Mutational variants of a minibinder against a DUF3168 domain-containing protein

Target, DUF3168 domain-containing protein: MTFDEIRIAIESRMVAWDGVPVAYDGAPNGPSVDTAIANQEPWVRLTIQHGDSFVAGLGSEPCVRRPGLIMCQVFTKDNQGSRQAYQIADSLAAHLQFWRTGHLETLASSVQRVGPSEGNYQLNVTTPFRVG

Starting binder: HHHRRRRIIVTRRLSDDLTLTVDFQADGDWIVVSYVVYDRHGNPRLVFVAEFDDPESDEELLRLLRRARRRFLRRLRRFLRRYR

All structures and binding effects described here are computed predictions, not measurements.

1. A26S+E51L+R75Q ranks better than the starting binder and becomes the current lead. On binder strand 4, E51 forms salt bridges with target R65 and R130. L51 instead lies against both arginines, still touches target P67, and makes backbone hydrogen bonds with target D52 and F54. Closer pairing of the two proteins' strands may outweigh the lost charge pairs, though no mutation is isolated. In the binder helix, R75Q gives up a salt bridge to target D52, while position 26 has no lasting contact either way.

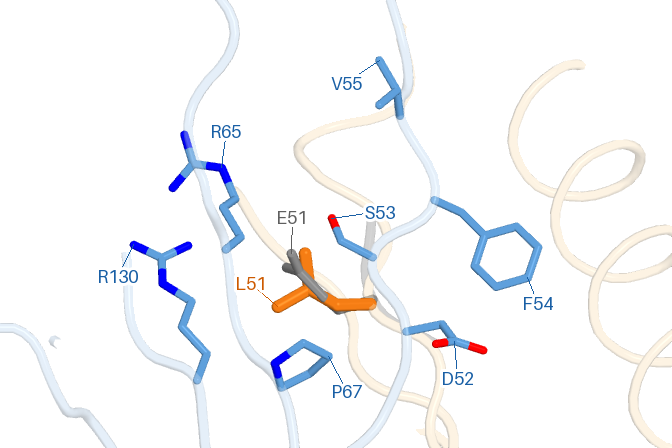
E51L beside target D52, F54, R65, P67 and R130, with the old side chain gray, the new one orange and target residues blue. Each close-up shows one of several predicted models, with close polar atoms joined by dashes; the text follows the consensus of the predictions, so the two can differ.

2. R5Q+Q25R ranks far worse than the current lead. The loop glutamine loses the contact that R5 makes with target F98. On strand 2, R25 keeps the hydrogen bond to the backbone of target A108 and reaches target S110 and P128, but no longer rests against target L107 and A108. Uncovering this nonpolar patch is a plausible cost.

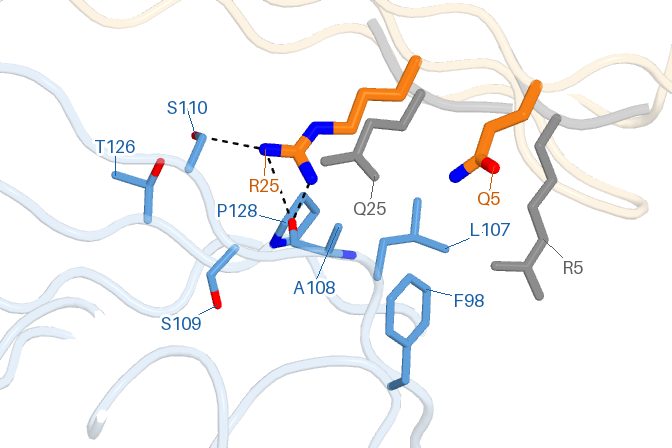
Q25R and R5Q with target F98, L107, A108, S110 and P128.

3. H41S+V49A+P55V is expected to hurt binding. In a binder loop, S41 still hydrogen-bonds to target E118 but loses the histidine's bond to target S117. On strand 4, A49 only grazes the target, whereas V49 contacts target P67 and G68 and pairs with the D52 backbone. Alanine may be too small to hold this strand in place. Loop position 55 has little contact in either form.

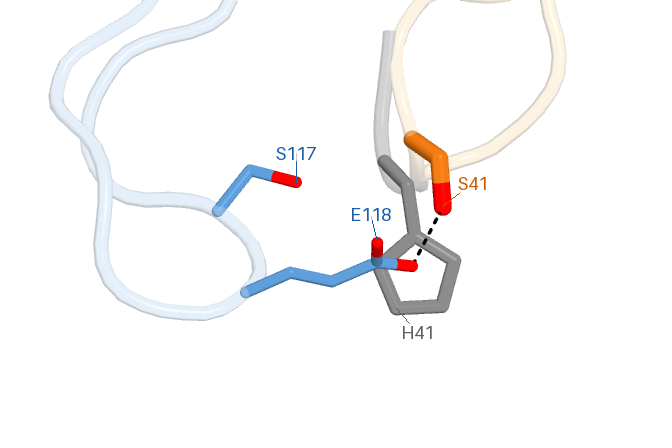
H41S with target S117 and E118.

4. R40L+V49E+L51R ranks far worse. The complex cannot be placed reliably, so its contacts are unknown. Judging from the current lead, E49 would bring a charge against target P67 and G68, and R51 could be repelled by target R65 and R130. Loop residue R40 only skims the target to begin with.

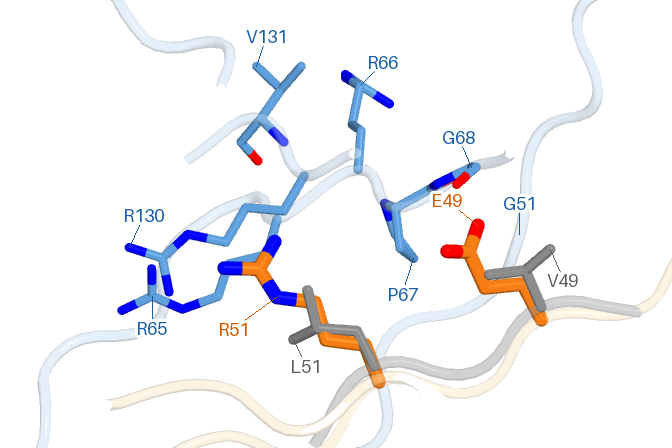
L51R and V49E laid onto the earlier design's pose, near target R65, P67, G68 and R130.

5. R7E+S34Q+A50M is expected to hurt considerably. On strand 1, E7 trades the arginine's contact with target A108 and S110 for a hydrogen bond to S110. Q34 on strand 3 adds a bond to target T126, and M50 on strand 4 still touches target F54. These contacts do not explain the drop, although binder L51 loses its backbone bond to target D52, so the larger side chains may shift the sheet.

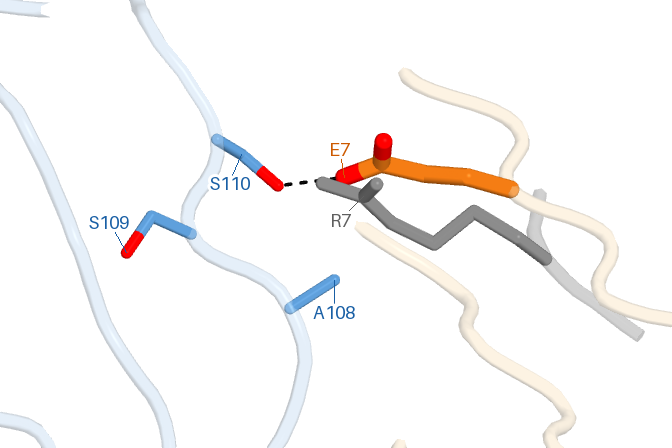
R7E with target A108, S109 and S110.

6. R7H+I31A ranks better, and both mutations are carried forward. H7 hydrogen-bonds to target S110, as does binder D23, and binder W30 regains a contact with target E105. Both S110 bonds also appear in variant 5, so they alone do not ensure a gain; a compact, largely neutral histidine may simply suit the site. Position 31 on strand 3 makes no lasting target contact, but could act through the binder's fold.

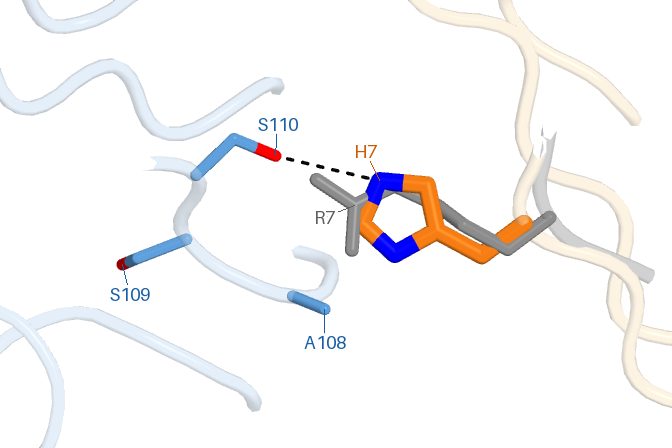
R7H with target A108, S109 and S110.

7. R5I+L51I+A68G ranks worse. I5 still touches target F98, but I51 loses the leucine's contact with target R65 and its backbone bond to target D52. In the helix, G68 retains only a faint contact with target F54. Glycine also tends to destabilize helices, which may contribute.

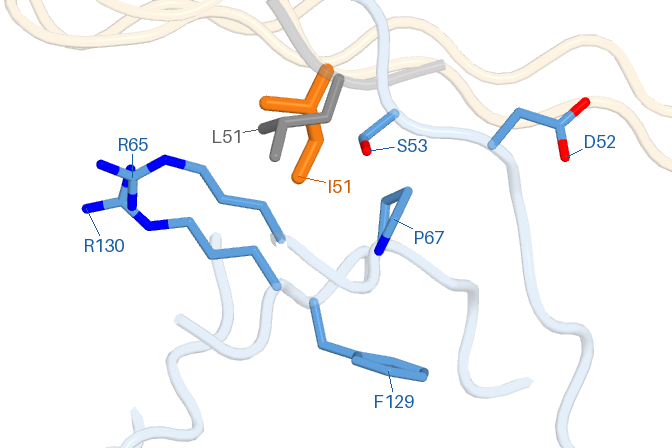
L51I with target D52, R65, P67 and R130.

8. R5Y+T21V+D27T is expected to help and becomes the current lead. Loop residue D27 sits close to the like charge of target E105; T27 removes that pairing and rests against target L107. Y5 offers an aromatic ring to target F98, and V21 on strand 2 keeps the contact with target Q112. Binder D53 also gains a salt bridge to target R130. Relief of repulsion and better nonpolar contact are both plausible causes.

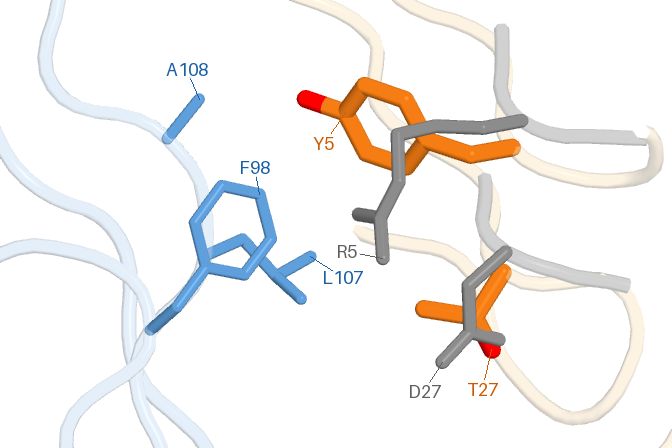
R5Y and D27T with target F98, L107 and A108.

9. Q25E+Y38F+P44K ranks far worse. E25 keeps the glutamine's contacts but places a charge against target L107 and A108. On strand 3, F38 lacks the hydroxyl that bonds Y38 to target Q112. K44 stays against target M71 and adds a bond to target T47, but removes a proline that may stiffen the loop. Binder H7 also loses its bond to target S110.

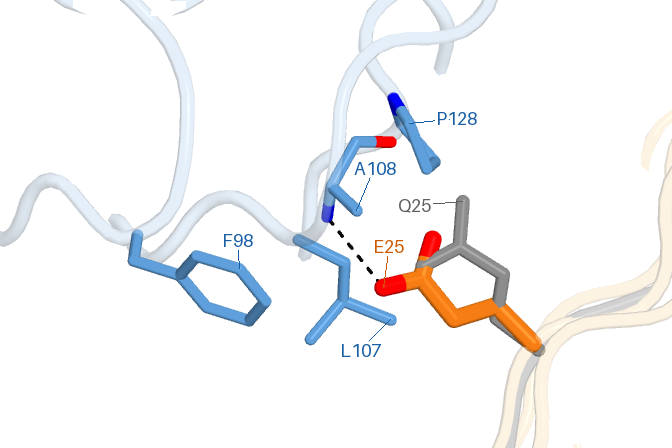
Q25E with target F98, L107, A108 and P128.

10. Q25F+W30E+V32R is expected to hurt badly. F25 reaches target F98 but cannot hydrogen-bond to the backbone of target A108, and binder Y5 loses its own F98 contact. On strand 3, E30 replaces the tryptophan's broad contact with a salt bridge to target R130, while R32 brings a charge against target L107 and P128. The polar and nonpolar groups appear poorly matched to this patch.

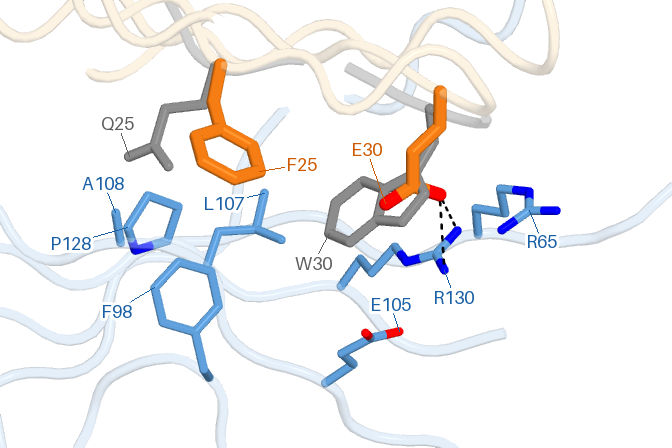
Q25F and W30E with target F98, E105, L107, A108 and R130.

11. E60D+R67F+R71W, all in the helix, ranks about level with the current lead and is not kept. F67 touches target F54 as R67 does, and position 60 remains marginal. W71 gives up the salt bridge to target D52, suggesting that this pair is dispensable or that its loss is offset.

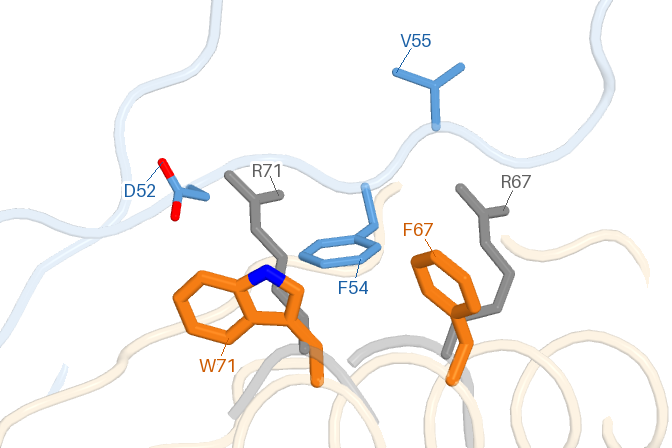
R67F and R71W with target D52, F54 and V55.

12. Y5H+V21E+L51F ranks far worse. H5 still meets target F98, but E21 scarcely reaches target Q112. F51 keeps the leucine's side-chain contacts while losing the backbone bonds to target D52 and F54, and binder F48 comes away from target F54. The bulky ring may hold the strands apart.

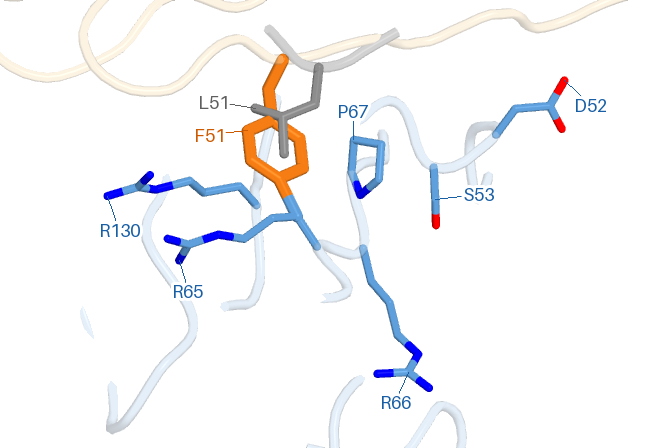
L51F with target D52, R65, P67 and R130.

13. I9R+Y83R leaves the ranking essentially unchanged and is not adopted. On strand 1, R9 makes fuller contact with target S110 than I9 does, while binder F48 loses contact with target F54. Position 83, near the binder's end, has no lasting contact either way.

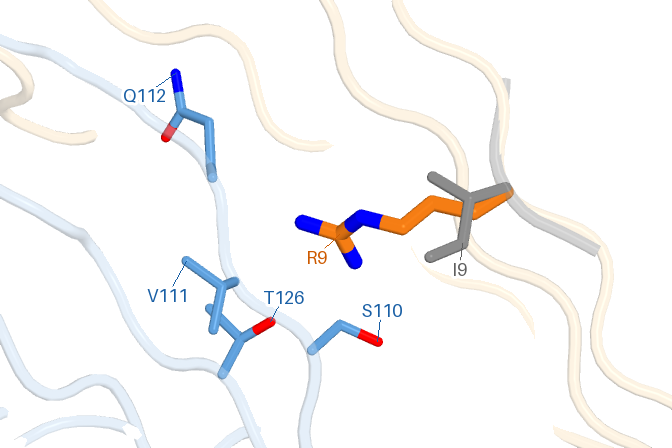
I9R with target S110, Q112 and T126.

14. Y5F+W30R+V36I ranks far worse. R30 forms a salt bridge with target E105 but sits beside the like charge of target R130. It also leaves target L107, as do binder Q25 and T27, although binder V32 now touches it. F5 keeps target F98, and I36 on strand 3 gains contact with target L69 and T126. Repulsion and rearrangement around L107 may outweigh these additions.

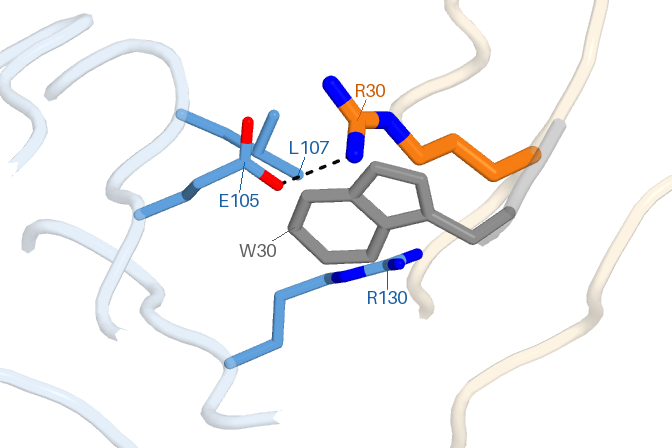
W30R with target E105, L107 and R130.

15. V21T+L51A is expected to make little difference, and the current lead stands. T21 only brushes target Q112. A51 touches target F54 and P67 but loses the leucine's backbone bonds and arginine contacts. Those interactions therefore seem not to be essential, and the poor results with other residues at 51 may reflect shape, charge or the accompanying mutations.

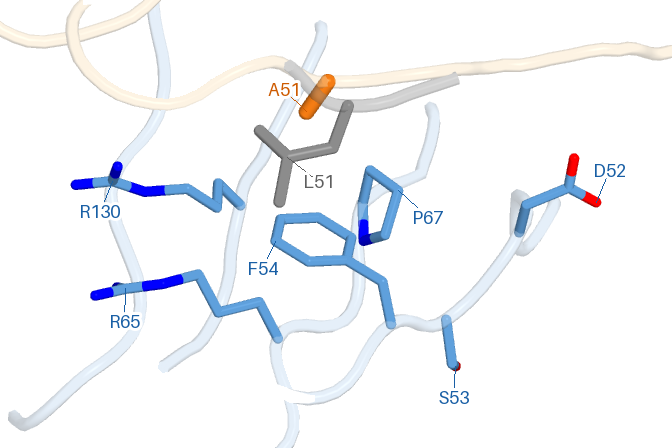
L51A with target D52, F54, R65, P67 and R130.

16. W30D+H41Y+R67D ranks about the same and is not kept. D30 forms salt bridges with target R65 and R130, perhaps compensating for the lost tryptophan surface. Y41 lies against target E118 without the histidine's hydrogen bonds, and D67 hardly touches target F54. An acid at 30 can thus be tolerated, which hints that Q25F or V32R contributes to the drop in variant 10.

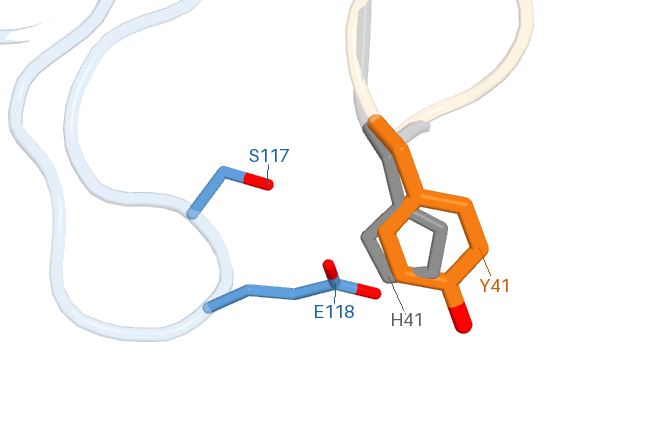
H41Y with target S117 and E118.

17. V49Y+A68F is expected to hurt substantially. Y49 keeps the backbone bond to target D52, spreads over target G51, P67, L69 and P128, and hydrogen-bonds to the backbone of target G68 and F129. F68 still meets target F54, but binder F48 loses that contact and binder D53 no longer lies against target R65. The added contacts do not explain the result; crowding by the rings is one possibility.

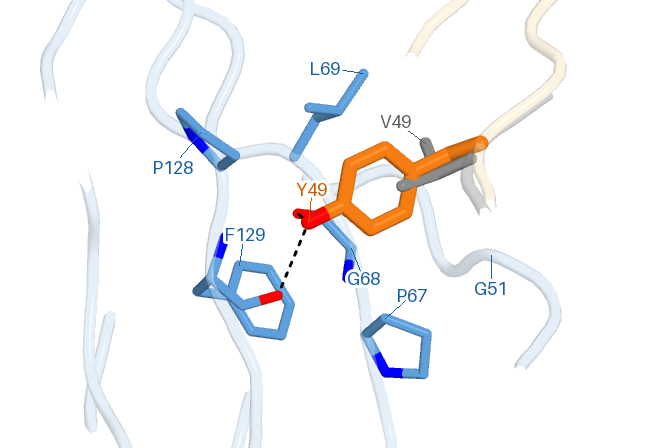
V49Y with target G51, P67, G68, L69, P128 and F129.

The best design overall is variant 8, which carries R5Y+R7H+T21V+A26S+D27T+I31A+E51L+R75Q. It ranks far better than the starting binder, and its interface is predicted with confidence.

Final binder: HHHRYRHIIVTRRLSDDLTLVVDFQSTGDWAVVSYVVYDRHGNPRLVFVALFDDPESDEELLRLLRRARRRFLRQLRRFLRRYR

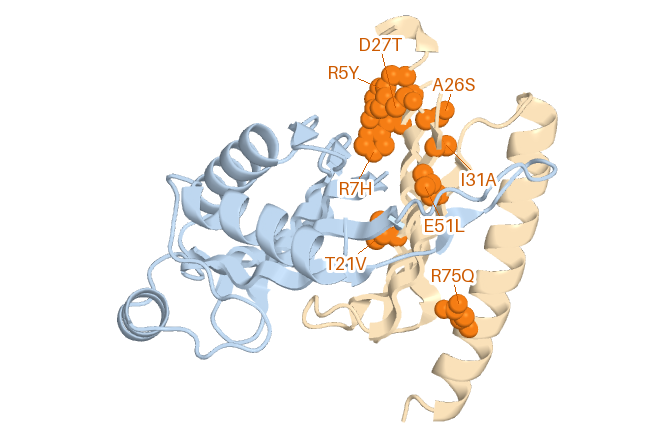
The final complex, with the target pale blue, the binder pale orange and side chains that differ from the start as orange spheres.

The predictions favor a binder whose strand 4 pairs with the backbone of target D52 and F54, with valine at 49 and leucine, or alternatively alanine, at 51. Variants with aromatic residues at either position, glutamate or alanine at 49, or arginine or isoleucine at 51 rank worse. Nearby, binder F48, A50, F52, R67 and A68 surround target F54, and binder D53 pairs with target R65 and R130.

Around target F98, L107 and A108, the predictions favor uncharged side chains: Y5, T27 and especially Q25, which combines surface contact with a hydrogen bond to the target backbone. Every variant that replaces Q25 ranks far worse. Position 30 accepts tryptophan or aspartate, whereas arginine beside target R130 appears best avoided. Elsewhere, the preferred design bonds H7 and D23 to target S110 and Y38 to target Q112, while its 41–44 loop engages target M71, Q73, S117, E118 and N124.

Since every variant combines mutations, these preferences are inferences. Overall, the predictions favor close fit and the avoidance of like charges over added bulk or extra contacts alone.